# Nanobody variants against a Rhabditida biotin/lipoyl attachment domain protein

The target was the Biotin/lipoyl attachment domain and Single hybrid motif domain-containing protein from Rhabditida.

Target sequence: MTSSTTEISNNIKSFTILSPKPGRIENIKVKKGDLVNEGQELIVIQTMKMQNSLFAIKNGKVKNVNCKVGDTVGEGEILIEIE

Starting nanobody, numbered sequentially along the chain: QVQLVETGGGLVQPGGSLRLSCTASGFTLSDYYNRWVRQAPGKGLEWLSGIYMRRGYTTYADSVKGRFTISRDNAKNTLYLQMNSLQPDDTAVYFCAAIELVRLGDNQYQQAMEYWGQGTQVTVSS

All structures and binding effects described here were computed, and none was measured experimentally.

## CDR1 and CDR2 around target Glu38

The first design combined Y52S in CDR2 with A112S in CDR3, and its predicted affinity was lower than that of the starting nanobody. Binder Tyr52 had rested against target Ile8, Ser9 and Glu38, hydrogen bonding to Glu38 and the Ile57 backbone, while binder Ala112 had only grazed target Leu18 and Pro20. The variant could not be placed reliably, and the effects of the two serines could not be separated.

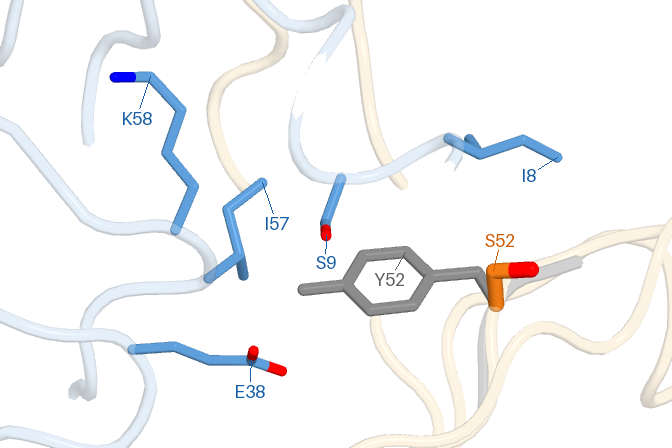
Y52S, overlaid on the earlier pose, with the old side chain in gray, the new one in orange and target Ile8, Ser9, Glu38 and Ile57 in blue. Throughout, dashed lines are the polar contacts of just the one model drawn; only those that persist from model to model count as bonds in the text.

T59R, in CDR2 of the starting nanobody, was disfavored by the calculation. Binder Thr59 had touched target Glu38 and formed a hydrogen bond with it. Arginine can pair with glutamate, but no dependable complex emerged, which suggested that a short hydroxyl-bearing side chain fitted this space better than a long, charged one.

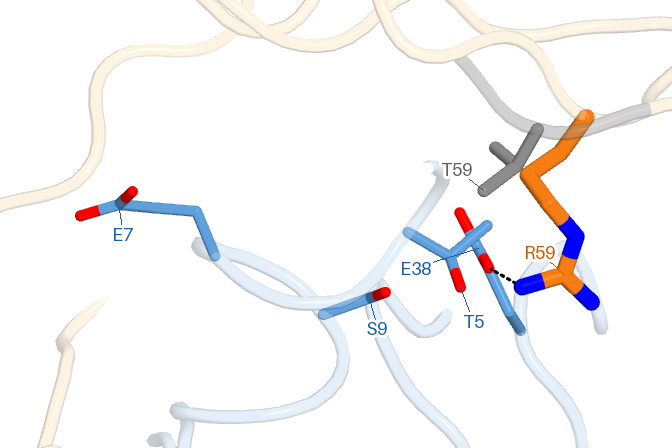
T59R beside target Thr5, Glu7, Ser9 and Glu38.

With Y33N in CDR1, computed binding went down, leaving the starting nanobody as the best design so far. Binder Tyr33 had hydrogen bonded to target Glu38 and lain against Ile57. The new binding mode was uncertain, but asparagine was probably too short to serve both the acidic and the hydrophobic partner.

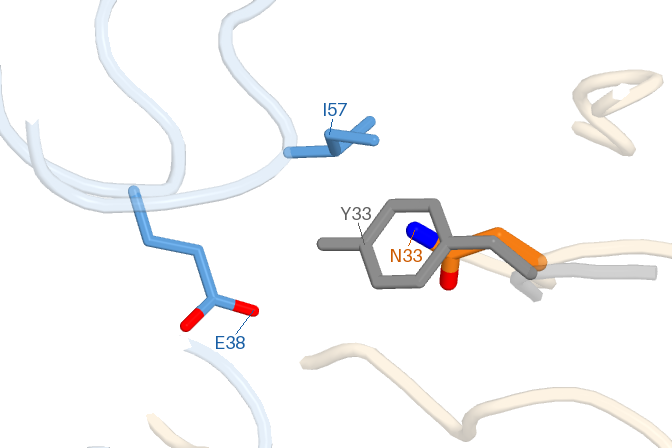
Y33N with target Glu38 and Ile57.

The CDR2 mutation Y52H strengthened the modelled interaction and was carried forward. Binder His52 made no persistent contact with the target, giving up the packing and hydrogen bonds of the tyrosine, while binder Tyr33 gained packing against target Glu38. The smaller ring may have let its neighbor settle closer, although the contacts did not fully explain the gain.

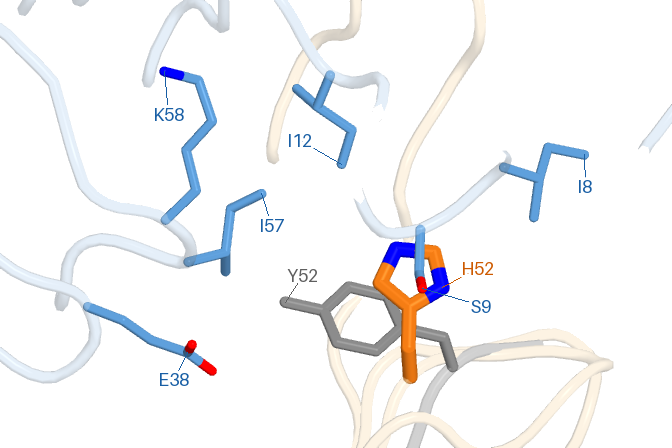
Y52H among target Ile8, Ser9, Ile12, Glu38 and Ile57.

## CDR3 along the target strand from Ser14 to Leu18

Adding A112G to the His52 design lowered predicted affinity. The marginal contact of binder Ala112 with target Leu18 and Pro20 disappeared. Binder Gln110 gained contact with target Thr16, but binder Gln111 lost its hydrogen bond to the backbone of target Phe55. The flexibility of glycine may have loosened this part of CDR3.

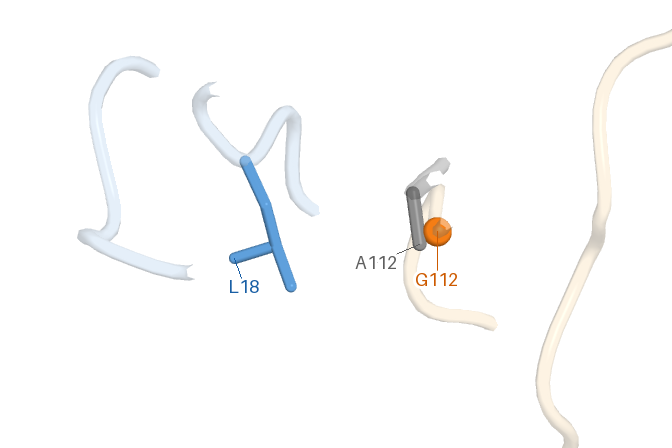
A112G next to target Leu18.

Y109G was strongly disfavored by the calculation. Binder Tyr109 had leaned on target Ile12 while its backbone paired with those of target Ser14 and Thr16. Glycine can in principle make the same backbone bonds, so the absence of a well-defined complex suggested that side-chain packing or backbone stiffness supported the pairing.

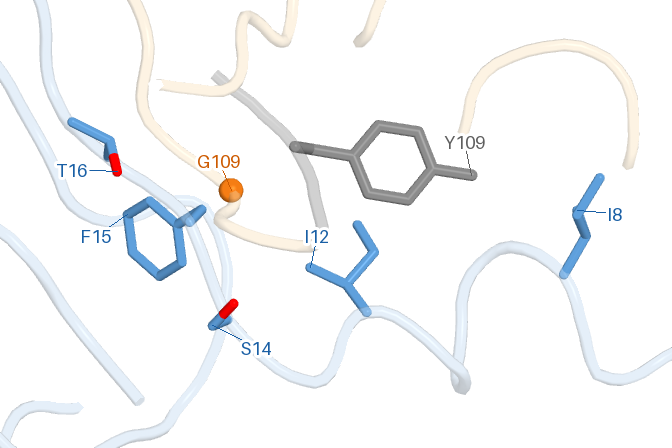
Y109G, superimposed on the earlier pose, with target Ile8, Ile12, Ser14 and Thr16.

At the next position, Q110P made the modelled interaction much weaker. Binder Gln110 had contacted target Leu18 and lay between two residues that paired with the target strand through their backbones. No reliable structure was obtained, but proline, with its constrained ring and missing amide hydrogen, plausibly distorted this extended segment.

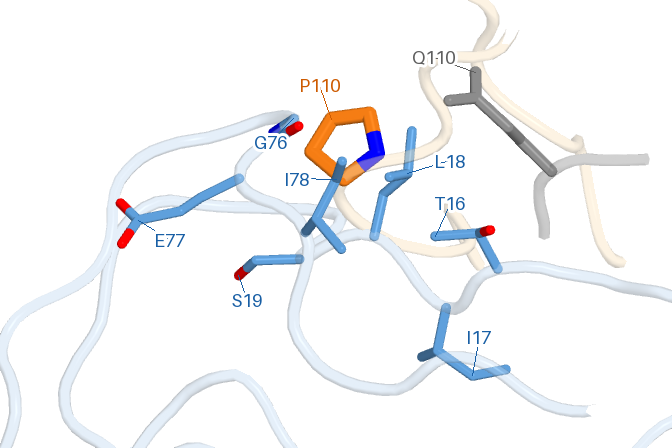
Q110P, laid onto the earlier pose, near target Thr16, Ile17, Leu18 and Ser19.

A design pairing Y33N in CDR1 with N107Y in CDR3 was expected to reduce affinity greatly, so the His52 variant remained the best design so far. Binder Tyr33 had engaged target Glu38 and Ile57, and binder Asn107 had lain against target Asn11 and Lys13, with a backbone hydrogen bond to the latter. The new contacts were unresolved. Y33N had been unfavorable alone, but in the Tyr52 background, which left the share of N107Y uncertain.

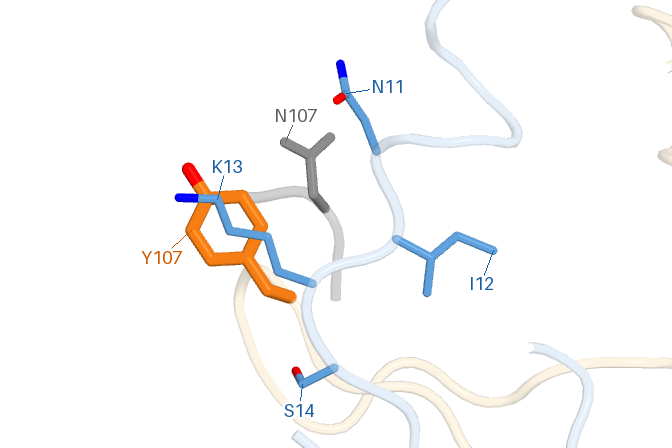
N107Y, overlaid on the earlier pose, with target Asn11, Ile12, Lys13 and Ser14.

## The surfaces around target Pro20 and Ile57

H52Y and A112F together raised predicted affinity, and both were carried forward. The restored binder Tyr52 hydrogen bonded to target Glu38 and the Ile57 backbone, and touched Ile12 and Glu38. Where alanine had hardly reached the target, binder Phe112 covered target Leu18, Ser19, Pro20, Glu75 and Gly76, and binder Met113 now met Glu75 as well. This design differed from the starting nanobody only by A112F, so its advantage over that sequence belonged to the phenylalanine, probably through burial of the nonpolar ring. Whether Tyr52 outperformed His52 alongside it was not tested.

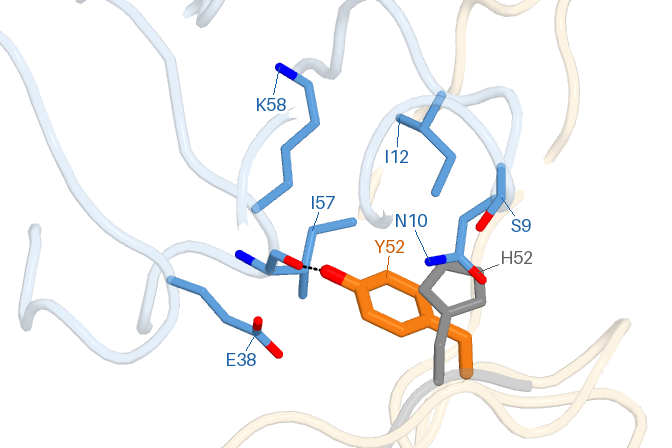
H52Y with target Ser9, Asn10, Ile12, Glu38 and Ile57.

Computed binding fell sharply when E114L was introduced into CDR3 of the Phe112 design. Binder Glu114 had only brushed target Pro20, Ser53 and Leu54, yet the leucine variant had no settled position on the target. Such light contacts did not explain the size of the loss. The glutamate may have mattered for loop shape or for its interaction with solvent.

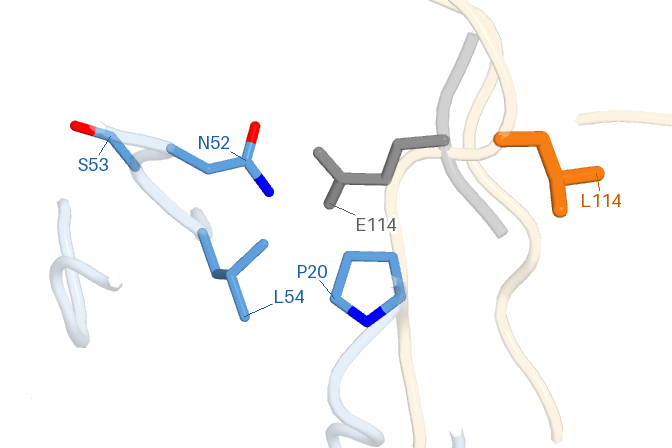
E114L, superimposed on the earlier pose, near target Pro20, Asn52, Ser53 and Leu54.

Combining Y57N in CDR2 with E114L gave a much lower predicted affinity than the best design so far. Binder Tyr57 had rested on target Thr6 and Asn10, and neither new side chain could be located with confidence. Because E114L alone had caused a large drop, this design said little about the need for a ring at position 57.

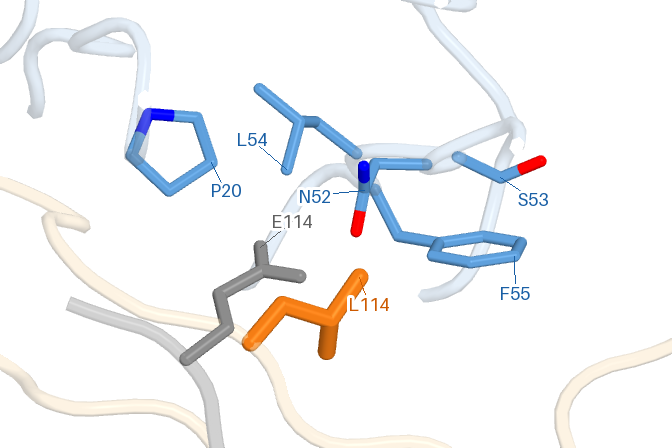
E114L with target Pro20, Asn52, Ser53, Leu54 and Phe55.

F112Y weakened the modelled interaction substantially. The mutation added only a hydroxyl to the binder ring that had covered target Leu18, Ser19, Pro20, Glu75 and Gly76, but no trustworthy arrangement of the two proteins resulted. The site may have lacked room for the extra atom, or a hydrogen-bond partner to offset the cost of burying it.

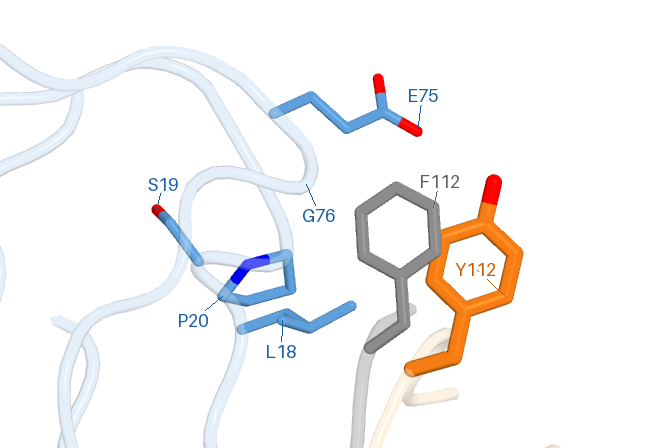
F112Y among target Leu18, Ser19, Pro20, Glu75 and Gly76.

The calculation strongly disfavored the pairing of Y33V in CDR1 with M113L in CDR3, and neither mutation was kept. Binder Tyr33 had bridged target Glu38 and Ile57, and binder Met113 had touched target Glu75. Valine cannot supply the hydrogen bond of tyrosine, and leucine is more branched and less adaptable than methionine. With the binding mode undetermined, either change could have been responsible.

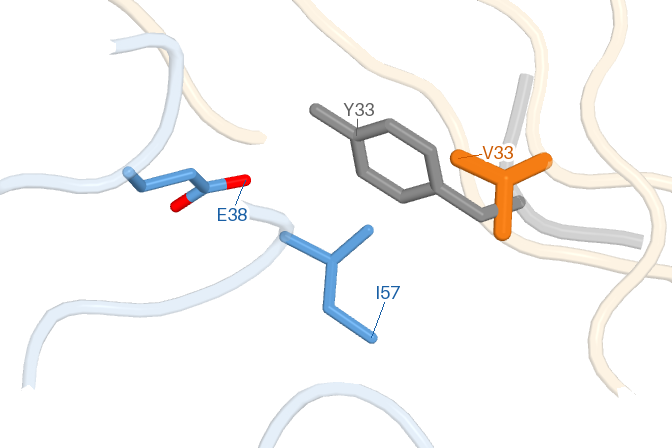
Y33V beside target Glu38 and Ile57.

## The target's N-terminal segment and the adjoining strand

M53P in CDR2 made predicted affinity much higher, and this variant became the best design so far. Binder Met53 had made no lasting contact with the target, whereas Pro53 sat against Ile8, in a helical part of the target. Binder Tyr109 also gained contact with Ile8, so that CDR2 and CDR3 shared one hydrophobic partner. This small nonpolar cluster, perhaps helped by a stiffer CDR2, was a likely source of the gain.

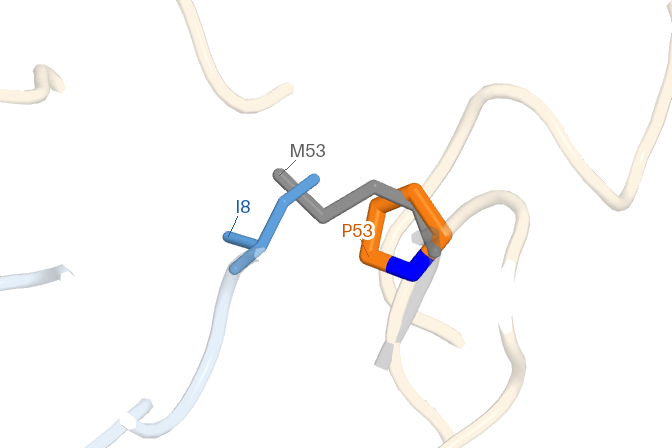
M53P with target Ile8.

When Y52S and Q111E were added to the Pro53 design, computed binding dropped steeply. Binder Tyr52 had contacted target Ser9 and Glu38 and hydrogen bonded to the Ile57 backbone. Binder Gln111, in CDR3, had paired with the backbones of target Thr16 and Leu18, lain against Ile17 and Ile57, and hydrogen bonded to the Phe55 backbone. Glutamate would remove a side-chain hydrogen-bond donor and put a charge beside hydrophobic residues. However, the complex was poorly defined, and neither mutation was tested alone.

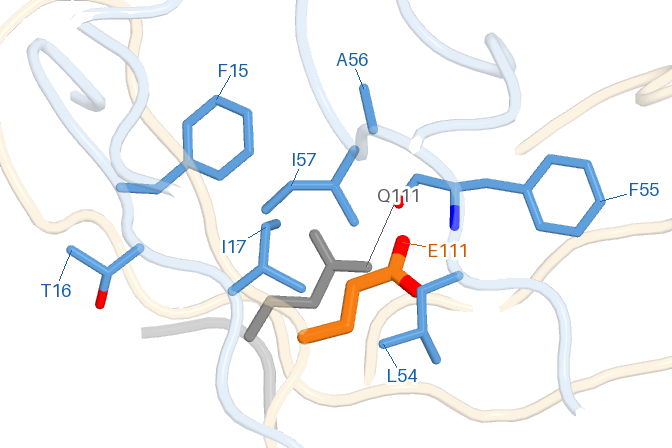
Q111E, laid onto the earlier pose, with target Thr16, Ile17, Phe55 and Ile57.

The CDR3 mutation Y109N was expected to reduce affinity by a wide margin. Binder Tyr109 by then touched both Ile8 and Ile12 of the target, in addition to its backbone pairing with Ser14 and Thr16. Asparagine, like glycine earlier, yielded no convincing complex. Together the two designs suggested that a large ring was needed against the isoleucines.

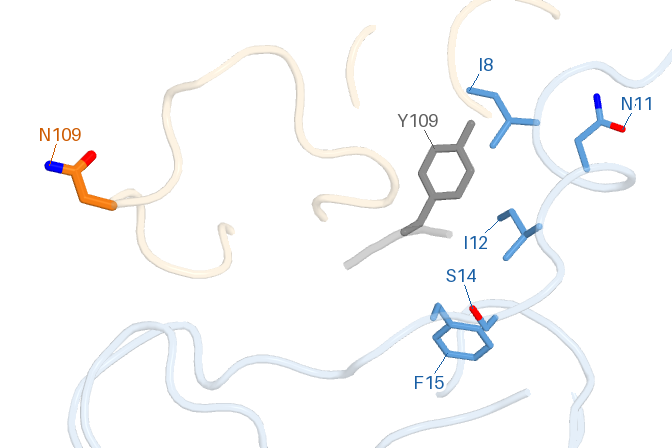
Y109N, overlaid on the earlier pose, near target Ile8, Asn11, Ile12 and Ser14.

With Q108A and F112S, both in CDR3, the modelled interaction became far weaker. Binder Gln108 had only skimmed target Ser14, whereas binder Phe112 had spanned the patch from target Leu18 and Pro20 to Glu75 and Gly76. Loss of the ring was the more plausible cause, but the mutations were not separated and the new geometry was uncertain.

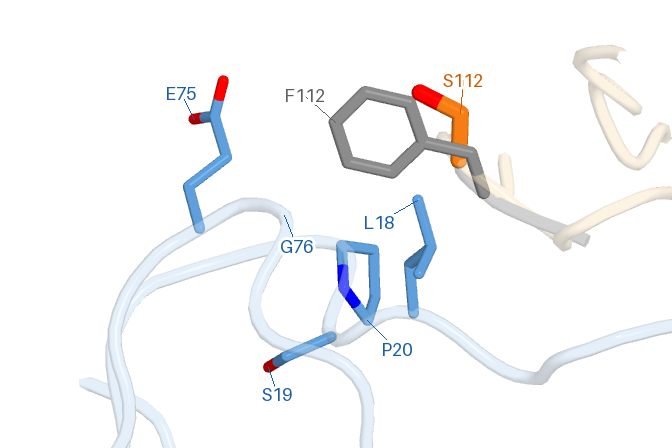
F112S, superimposed on the earlier pose, with target Leu18, Ser19, Pro20, Glu75 and Gly76.

N107F in CDR3 led to much lower predicted affinity. Binder Phe107 retained the contacts of the asparagine, lying against target Asn11 and Lys13 and pairing with the backbones of Lys13 and Ser14. The contacts therefore did not account for the loss, although a bulky aromatic ring may have been poorly suited to these polar neighbors.

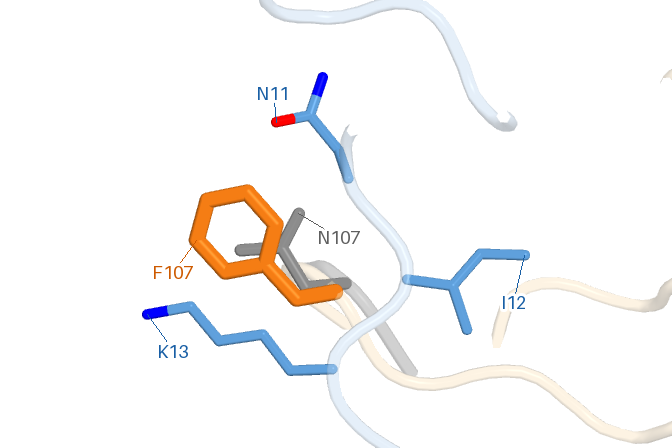
N107F beside target Asn11, Ile12 and Lys13.

## The interface as a whole

The best design overall carried M53P and A112F relative to the starting nanobody, with position 52 returned to tyrosine. Its interface was modelled with confidence, and its predicted affinity was much higher than at the start.

Best design: QVQLVETGGGLVQPGGSLRLSCTASGFTLSDYYNRWVRQAPGKGLEWLSGIYPRRGYTTYADSVKGRFTISRDNAKNTLYLQMNSLQPDDTAVYFCAAIELVRLGDNQYQQFMEYWGQGTQVTVSS

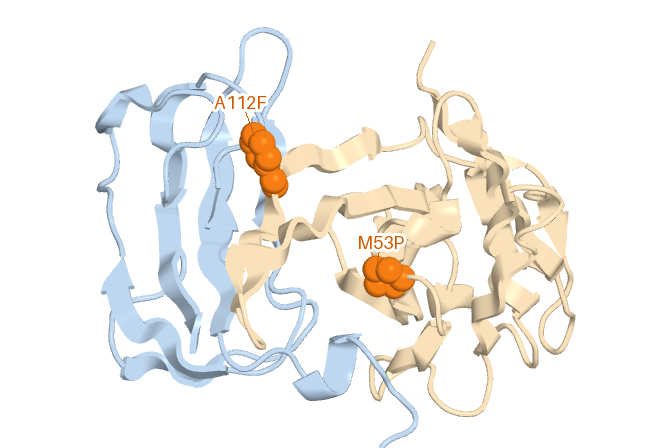
The whole complex, with the target in pale blue, the binder in pale orange and the side chains that differ from the start as orange spheres.

The predictions favored a binder whose CDR3 paired with the target backbone from Lys13 to Leu18 through Asn107, Tyr109 and Gln111, with hydrophobic packing at both ends. At one end, binder Pro53 and Tyr109 shared target Ile8. At the other, binder Phe112 set a nonpolar ring against target Leu18 and Pro20. Around target Glu38, the hydroxyl-bearing binder residues Tyr33 and Thr59 were preferred, while position 52 accepted histidine or tyrosine. Binder Arg35, Leu45 and Trp116 covered target Phe55 but were never varied.

The calculations disfavored glycine at binder positions 109 and 112, asparagine at 33 and 109, proline at 110, arginine at 59 and a ring hydroxyl at 112. They also disfavored phenylalanine in place of Asn107 and leucine in place of Glu114. Nonpolar side chains were predicted to help where they made new contacts with nonpolar target residues, while these two polar positions were better left unchanged.